# Substitutions in an antibody Fv against a PTS IIA subunit

The target is subunit IIA of the PTS lactose/cellobiose transporter from Ligilactobacillus salivarius. The site lies on its helices, where nonpolar side chains sit among polar and charged ones.

Target sequence: MEETVTKNKEKNLQLVMSIIVDAGNAKALAVKAIKEAKIGNQDTAQATLRKARDVLTDAHNAQTEMLMQEAQENYDVVTLLTVHSQEHLMTAITYCDLATDFIDIYNKLNKF

Starting Fv: VH: QVQLQQSGPELEKPGASVKISCKASGYSSISLRINWVKQSHGKSLEWIGLIKINSGKTSYNQKFRGKATLTVDKSSSTAYMDLLSLTSEDSAVYFCARQNVLTGSLDYWGSGTPVTVSS VL: DIELTQSPAIMSASPGEKVTMTCSASSSVDDYHWYQQKSGTSPKRWIYDASTLASGVPGRFSGSGSGNSYSLTISSVEAEDDATYYCQQSGSLPSTFGSGTKVEIK

Computed backbone of the complex, before any changes:
Amino acid sequence: MEETVTKNKEKNLQLVMSIIVDAGNAKALAVKAIKEAKIGNQDTAQATLRKARDVLTDAHNAQTEMLMQEAQENYDVVTLLTVHSQEHLMTAITYCDLATDFIDIYNKLNKF
Amino acid sequence: QVQLQQSGPELEKPGASVKISCKASGYSSISLRINWVKQSHGKSLEWIGLIKINSGKTSYNQKFRGKATLTVDKSSSTAYMDLLSLTSEDSAVYFCARQNVLTGSLDYWGSGTPVTVSS
Amino acid sequence: DIELTQSPAIMSASPGEKVTMTCSASSSVDDYHWYQQKSGTSPKRWIYDASTLASGVPGRFSGSGSGNSYSLTISSVEAEDDATYYCQQSGSLPSTFGSGTKVEIK
Repeated sequence: MEETVTKNKEKNLQLVMSIIVDAGNAKALAVKAIKEAKIGNQDTAQATLRKARDVLTDAHNAQTEMLMQEAQENYDVVTLLTVHSQEHLMTAITYCDLATDFIDIYNKLNKF
Repeated sequence: QVQLQQSGPELEKPGASVKISCKASGYSSISLRINWVKQSHGKSLEWIGLIKINSGKTSYNQKFRGKATLTVDKSSSTAYMDLLSLTSEDSAVYFCARQNVLTGSLDYWGSGTPVTVSS
Repeated sequence: DIELTQSPAIMSASPGEKVTMTCSASSSVDDYHWYQQKSGTSPKRWIYDASTLASGVPGRFSGSGSGNSYSLTISSVEAEDDATYYCQQSGSLPSTFGSGTKVEIK
């Protein structure tokens, strides 16, 4: 009983940490993609944004696993770290979506 | 800090199969992208493919489809490569390496697993 | 596949000399890296993103280039630089490596 609870806590911590890491990397890649577009490297910017979205998928997979546990009534205690992971994921999603528009804007500006 | 521990040297006959392991240890091992690289006769390096530890998703160099199979045991953070239908041309040192997600570079390398195929 | 052509295949240098090696891609790719490998050891990341030195790499090393042509320069070689240097592109699948430049220090 106590060993099973400890394994679930370790698994959930690993999921939470993987969300933070993957979301952070996705944001960093999206920033890099925008930077490349700013200096006129449109093809590199698009390739880097695709890498960012691939990494973001890994964070989504970890969140999906946590949601599946709740659907099976395997609830865990919400911690500050859990909330922090969701904040990272939400900001990464938004940043990647906005990066598409920023790249388009820089593309138009560089043609002037 | 991530460390990659590879299994030891293998000596096999033509037509056999071999399974090479690469165990990741360290704080961030659950988000690893493990790449496999073949080095023939201490010279040329060839990218075989990669596997994501979290999901088991793979990407292969077409040259190695049907020769190499990449798998993962997520609970032990261990990546595996199976080499099938061995020939003398599969004799090489096989490395696993972590791909840095931000740069795409291979920033940590295992020590390598020598595979020798002889009759 | 993007072919990486390294030149020269082998070079000799005396301590203190400046050496430069090149890596040419068959088509333009931006994600270029360099690895140092000493005999009997694993490769080590040496330069990534064309010009950024990996941790612990001496300042006498530099990387430069863009488009299809990249170079690694050692401003003043030392005996410990005796190794083979490989370039890699990671921008297009499959990832590919150059054939290596062996630097022999006399």

Binder residues are marked VH or VL and numbered sequentially along each chain, not by an antibody scheme. Every structure and outcome here is computed, and nothing is measured in the lab.

## 1. VH S31G

VH Ser31, in CDR-H1, grazes target Ser18, Val21 and Asp22. In the prediction, S31G renders the binder far less sticky toward the target. The mutant cannot be placed reliably, so its contacts are unknown. The loop may depend on serine's small polar side chain.

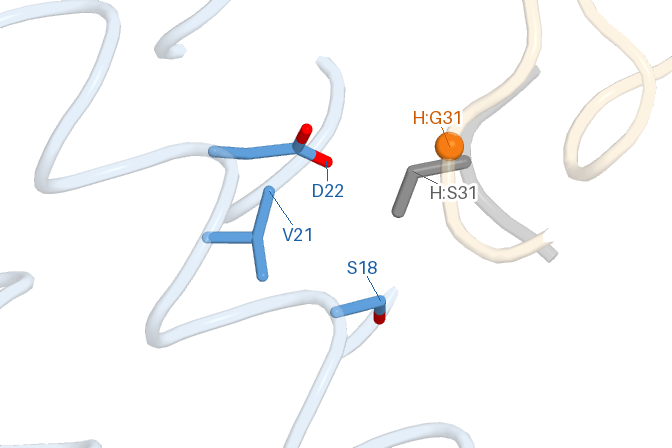
VH S31G beside target Ser18, Val21 and Asp22, with the old side chain in gray, the new residue in orange and the target's residues in blue. In every panel, a dashed line is a polar contact in that particular model; the description keeps to bonds found in a majority of the models.

## 2. VH V101P

VH Val101, in CDR-H3, rests against target Asn25 and Val55. The V101P mutant is predicted to bind worse than the starting design. No dependable complex emerges, but proline restricts the backbone and may distort the loop.

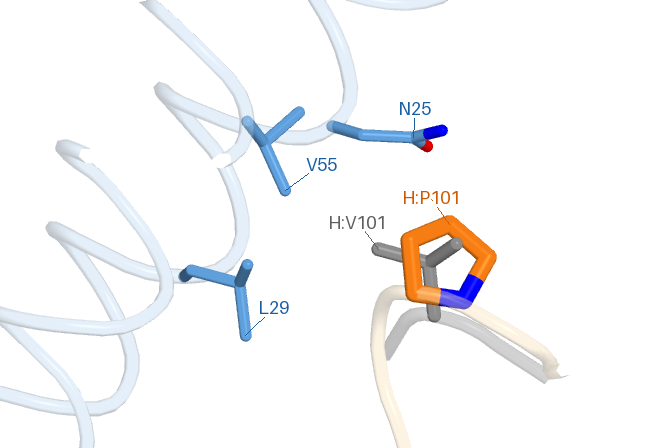
VH V101P with target Asn25, Leu29 and Val55.

## 3. VH S31A and VH L102I

VH Ser31 lies at the edge of target Ser18, Val21 and Asp22, while VH Leu102 in CDR-H3 leans on target Asn25 and Leu29. With S31A and L102I, the modelled bond with the target is weaker than in the starting design. The pose is uncertain, and either the missing hydroxyl or the shifted branch point could be responsible.

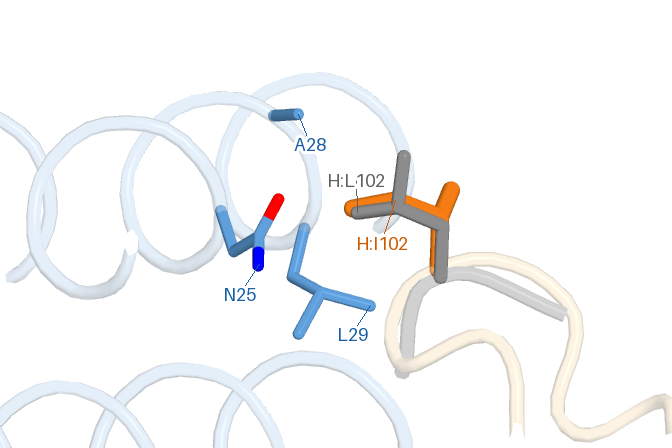
VH L102I with target Asn25, Ala28 and Leu29.

## 4. VH G104D

VH Gly104, in CDR-H3, has no lasting contact with the target. G104D is expected to improve binding, and this mutant becomes the best design so far.

VH Asp104 forms a salt bridge with target Lys51, the likely source of the gain, while VL Asp31 loses its bridge to that lysine. VH Tyr27, Ser28 and Leu102 gain packing against target Leu13, Val21 and Ala28 respectively, and VH Val101 leaves target Val55.

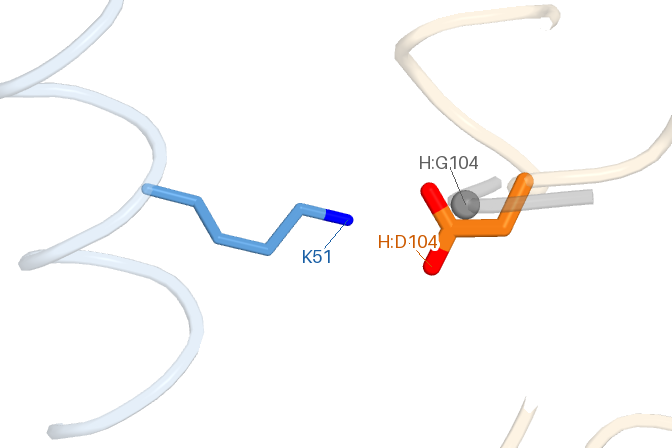
VH G104D with target Lys51.

## 5. VH S28T and VL D31K

VH Ser28, in CDR-H1, sits against target Val21, and VL Asp31, in CDR-L1, now has no regular partner. For S28T with D31K, the model expects binding to rise. Both join VH G104D in the best design so far.

VH Thr28 covers target Met17 as well as Val21. VH Ser29 gains packing with target Val21 and a hydrogen bond to Asp22, VH Ile30 trades packing for a backbone hydrogen bond at target Ser18, and VH Tyr27 leaves target Leu13 and Met17. VL Lys31 lies near target Lys51, an ordinarily repulsive pairing. Threonine's extra methyl group is a plausible benefit, but neither substitution is tested alone.

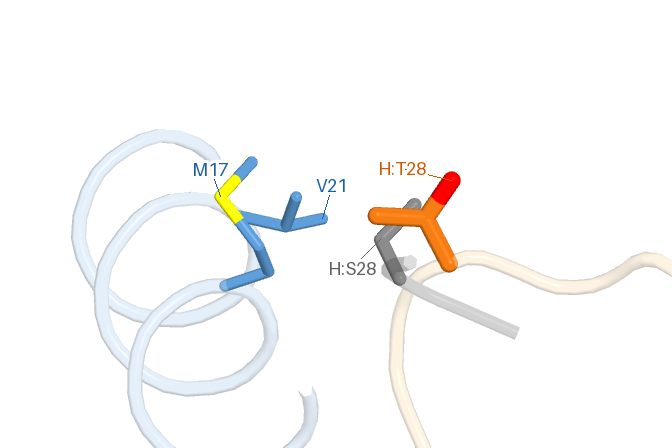
VH S28T with target Met17 and Val21.

## 6. VH K52S

VH Lys52, in CDR-H2, forms salt bridges with target Asp54 and Asp58. As modelled, K52S makes the binder much less sticky than the best design so far.

Serine finds no stable partner, probably being too short and lacking the charge these aspartates attract. CDR-H1 also changes: VH Ser29 loses target Val21 and Asp22, and VH Ile30 its bond to target Ser18, while VH Tyr27 returns to target Leu13 and Met17.

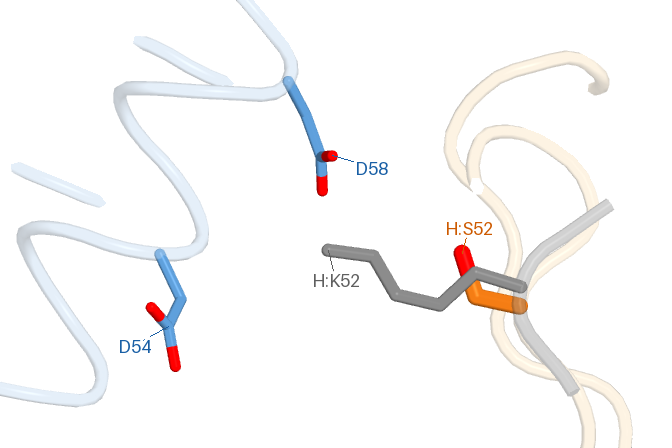
VH K52S with target Asp54 and Asp58.

## 7. VL Y32F

VL Tyr32, in CDR-L1, makes no persistent target contact. The Y32F mutant is predicted to bind about the same and is not kept. Phenylalanine also stays clear of the target, which may be why the hydroxyl is dispensable. A new hydrogen bond from VH Ser29 to target Ser18 brings no evident gain.

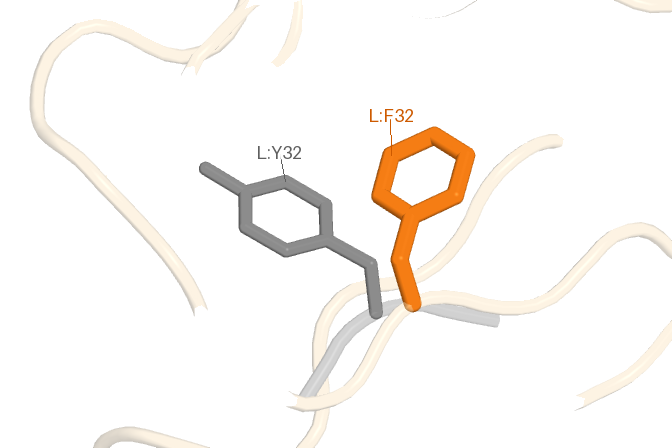
VL Y32F, with no target residue near enough to draw.

## 8. VH S29D and VH D104S

VH Ser29 touches target Val21 and hydrogen-bonds to Asp22, and VH Asp104 pairs with target Lys51. With S29D and D104S, the computed bond with the target is far weaker than in the best design so far. There is no trustworthy pose. Repulsion from target Asp22 and loss of the salt bridge could each contribute.

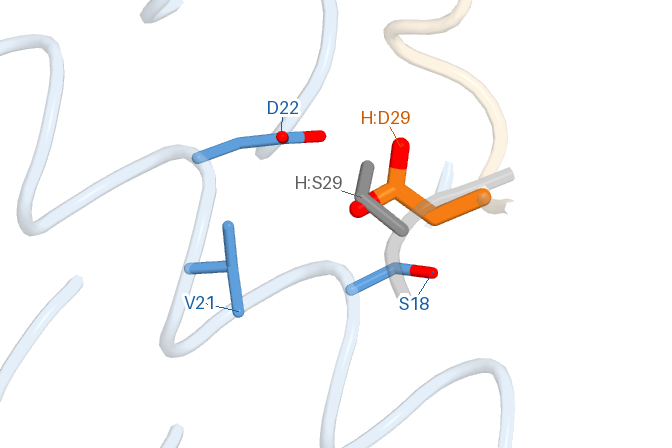
VH S29D laid onto the earlier design's pose, with target Ser18, Val21 and Asp22.

## 9. VH R33W and VH K52H

VH Arg33, in CDR-H1, and VH Lys52 each bridge to target Asp54 and Asp58. R33W with K52H is expected to weaken binding.

The tryptophan lies against target Asp54 and Val55, and VH His52, Ser31 and Asn54 hydrogen-bond to target Asp58. VH Ile30, Lys74 and Val101 lose target Gln14, Glu65 and Val55 respectively. Packing and hydrogen bonds seem to be an incomplete replacement for charge pairing here.

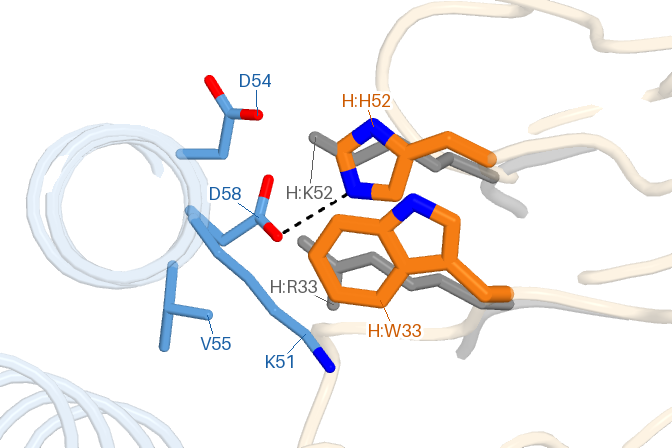
VH R33W and K52H with target Lys51, Asp54, Val55 and Asp58.

## 10. VH I30V

VH Ile30, in CDR-H1, nestles against target Gln14 and makes a backbone hydrogen bond with target Ser18. For I30V, the model expects binding to hold, and the design keeps isoleucine. Valine preserves both contacts, suggesting that a slightly smaller branched side chain is enough.

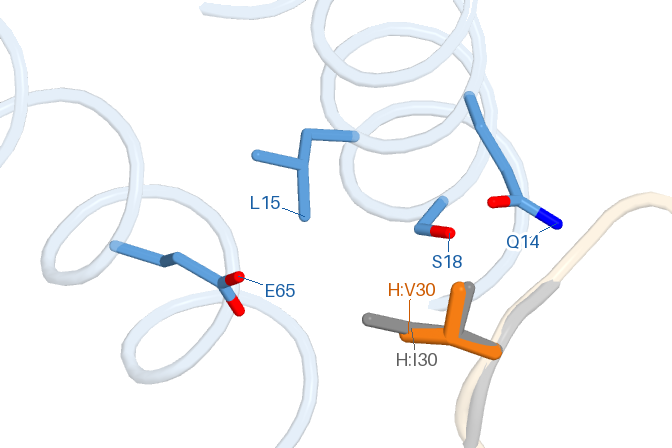
VH I30V with target Gln14, Leu15, Ser18 and Glu65.

## 11. VH R33H and VH N54W

VH Arg33 pairs with target Asp54 and Asp58, while VH Asn54, in CDR-H2, skims target Asp58 and Asn61. Together, R33H and N54W leave the binder far less sticky in the prediction.

The histidine has no firm contact, and the tryptophan only brushes target Leu15 and Asn61. VH Lys52 loses its salt bridges too, and VH Ser29 leaves target Val21, though VH Val101 gains target Asn25. The unpaired aspartates are a likely cause, but tryptophan's bulk may contribute.

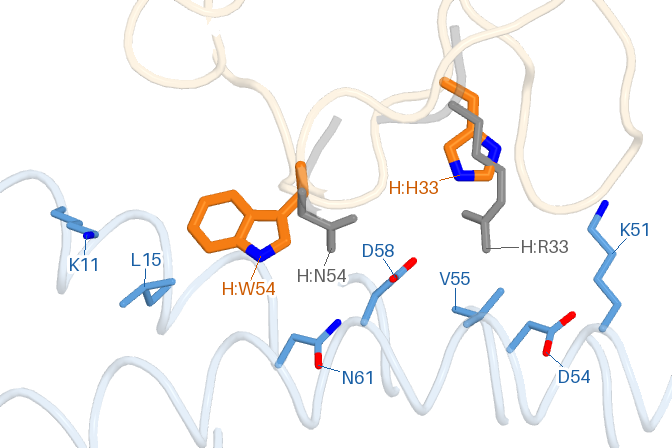
VH N54W and R33H with target Lys11, Leu15, Lys51, Asp54, Val55, Asp58 and Asn61.

## 12. VH N54D and VH L102I

VH Asn54 lightly meets target Asp58 and Asn61, and VH Leu102 rests on target Asn25 and Leu29. The mutant with N54D and L102I is predicted to bind worse.

Isoleucine keeps leucine's partners. The new aspartate has none, and VH Arg33 and Lys52 both lose target Asp54. Added negative charge may disturb these neighboring salt bridges, although a cost from L102I cannot be excluded.

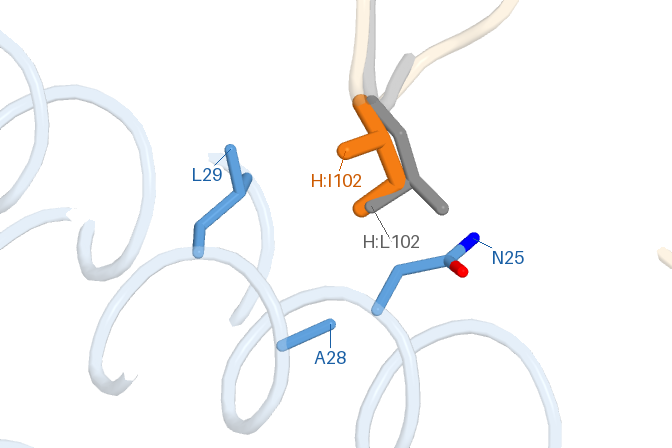
VH L102I with target Asn25, Ala28 and Leu29.

## 13. VH S29F and VH S31K

VH Ser29 and Ser31 both hydrogen-bond to target Asp22, and they touch target Val21 and Asp58 respectively. With S29F and S31K, the predicted bond with the target is much weaker than in the best design so far. The model settles on no clear arrangement. Both hydroxyls are gone, and the larger side chains may crowd the helix.

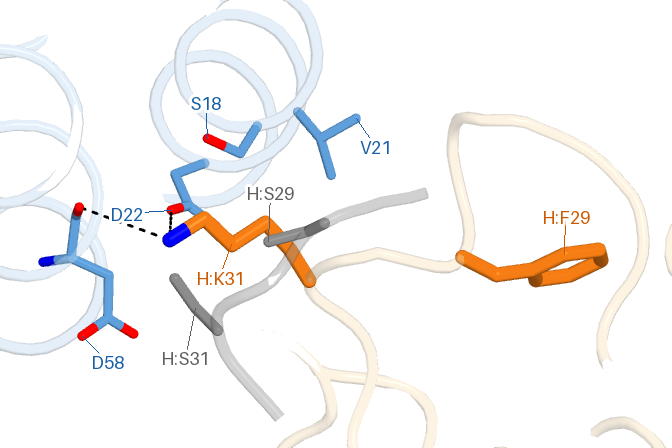
VH S31K and S29F with target Ser18, Val21, Asp22 and Asp58.

## 14. VH K52S and VL D30S

VH Lys52 bridges to target Asp54 and Asp58, while VL Asp30, in CDR-L1, just reaches target Thr44. K52S with D30S is expected to weaken binding greatly. The new contacts cannot be read reliably. K52S alone causes a large predicted loss, so this mutant says little about VL D30S.

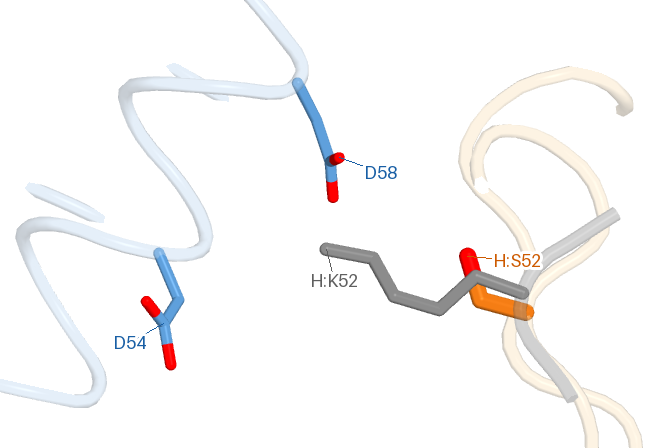
VH K52S with target Asp54 and Asp58.

## 15. VH I30A

VH Ile30 contacts target Gln14 and shares a backbone hydrogen bond with target Ser18. For I30A, the model expects binding to fall sharply.

Alanine instead makes a backbone hydrogen bond with target Asp22 and touches target Asp58. VH Ser29 and Val101 lose target Val21 and Val55, while VH Tyr27 gains target Leu13 and VH Leu102 gains target Ala28 and Lys32. Since valine is tolerated, alanine is probably too small to hold the loop in register.

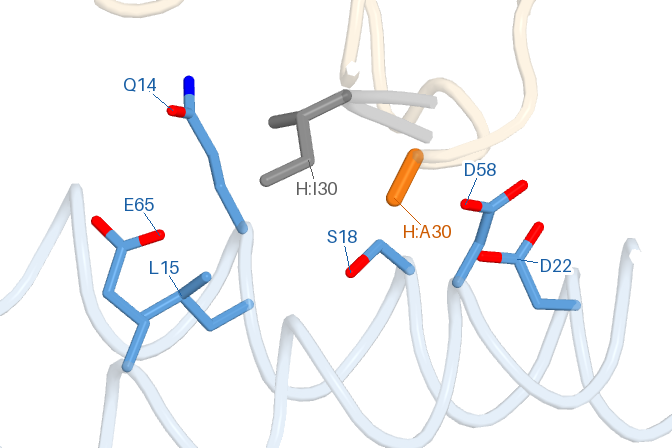
VH I30A with target Gln14, Leu15, Ser18, Asp22, Asp58 and Glu65.

## 16. VH I30V and VH V101W

VH Ile30 engages target Gln14 and Ser18. VH Val101 now sits on target Val55, with a backbone hydrogen bond to target Lys51. In the model, I30V with V101W renders the binder far less sticky, and no credible pose results. Because I30V alone is neutral, tryptophan is the likely cause, perhaps through lack of room.

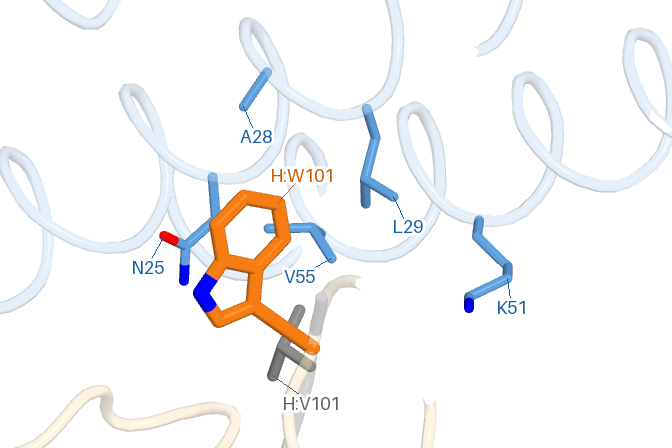
VH V101W with target Asn25, Ala28, Leu29, Lys51 and Val55.

## 17. VH R33I and VL D30E

VH Arg33 forms salt bridges with target Asp54 and Asp58, and VL Asp30 grazes target Thr44. The mutant with R33I and D30E is predicted to bind far worse.

Isoleucine makes no lasting contact, while glutamate still only grazes target Thr44. VH Lys52 loses target Asp54 and VH Val101 loses target Val55, though VH Leu102 gains target Ala28. Losing arginine's charge is the likelier explanation, but it is not isolated.

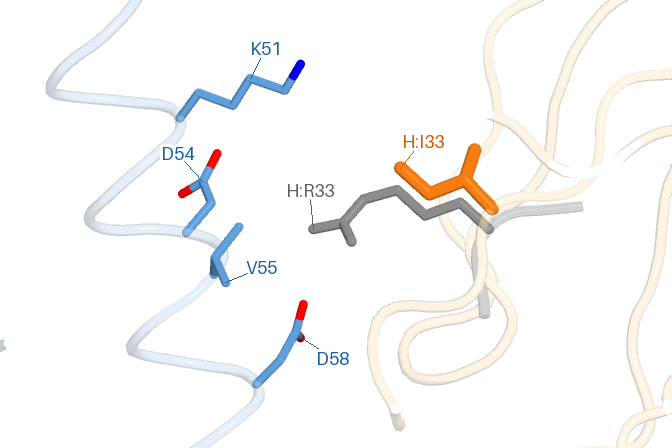
VH R33I with target Lys51, Asp54, Val55 and Asp58.

## 18. VH Y27F and VH Q99Y

VH Tyr27, in CDR-H1, has marginal contact with target Gln14, as does VH Gln99, in CDR-H3, with target Lys51. With Y27F and Q99Y, the computed bond with the target is stronger than in the best design so far, and both are kept.

Phenylalanine has no regular partner, and the new tyrosine only brushes target Lys51. VH Val101 gains packing against target Asn25. These contacts do not clearly explain the gain or show which substitution supplies it.

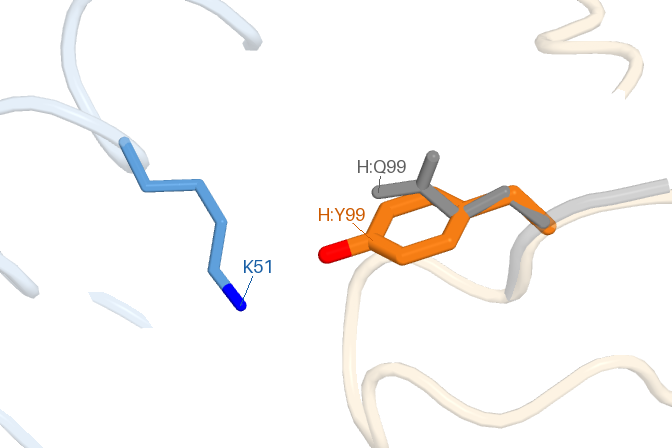
VH Q99Y with target Lys51.

## The final design

Mutant 18 is the best overall, carrying VH Y27F, S28T, Q99Y and G104D with VL D31K. It is predicted to bind far better than the starting design, with moderate confidence in the modelled interface.

Final Fv: VH: QVQLQQSGPELEKPGASVKISCKASGFTSISLRINWVKQSHGKSLEWIGLIKINSGKTSYNQKFRGKATLTVDKSSSTAYMDLLSLTSEDSAVYFCARYNVLTDSLDYWGSGTPVTVSS VL: DIELTQSPAIMSASPGEKVTMTCSASSSVDKYHWYQQKSGTSPKRWIYDASTLASGVPGRFSGSGSGNSYSLTISSVEAEDDATYYCQQSGSLPSTFGSGTKVEIK

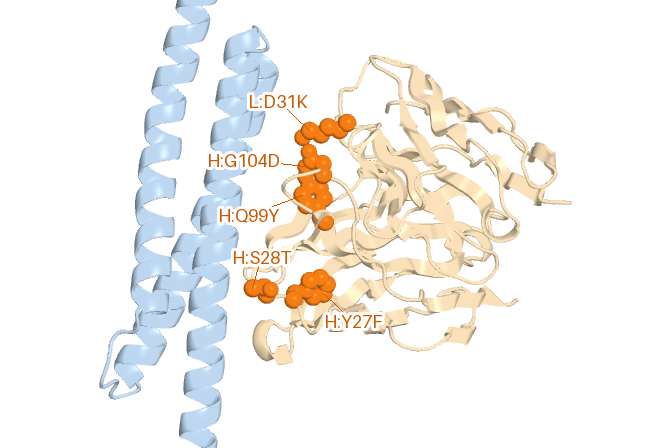
The whole final complex, with the target pale blue, the binder pale orange and the side chains that differ from the start as orange spheres.

## What this target wants from a binder

The predictions favor complementary charges, supplied by VH. Positive side chains at VH 33 and 52 meet target Asp54 and Asp58, and an aspartate at VH 104 meets target Lys51. Framework VH Lys74 also pairs with target Glu65, though it is never varied.

Along target Gln14 to Asp22, they favor a close-fitting CDR-H1: serines at VH 29 and 31 for hydrogen bonding, and isoleucine or valine at VH 30. In CDR-H3, medium-sized nonpolar side chains, VH Val101 and Leu102, suit the surface formed by target Asn25, Leu29 and Val55. VH Thr28, which covers target Met17 and Val21, is supported only together with VL Lys31, and VH Phe27 only together with VH Tyr99.

The predictions argue against removing the positive charges facing the aspartates, shrinking VH 30 to alanine or VH 31 to glycine, and placing proline or tryptophan at VH 101. Less certainly, since the evidence comes from paired substitutions, they also disfavor acidic or bulky side chains at VH 29 and 54, and lysine at VH 31.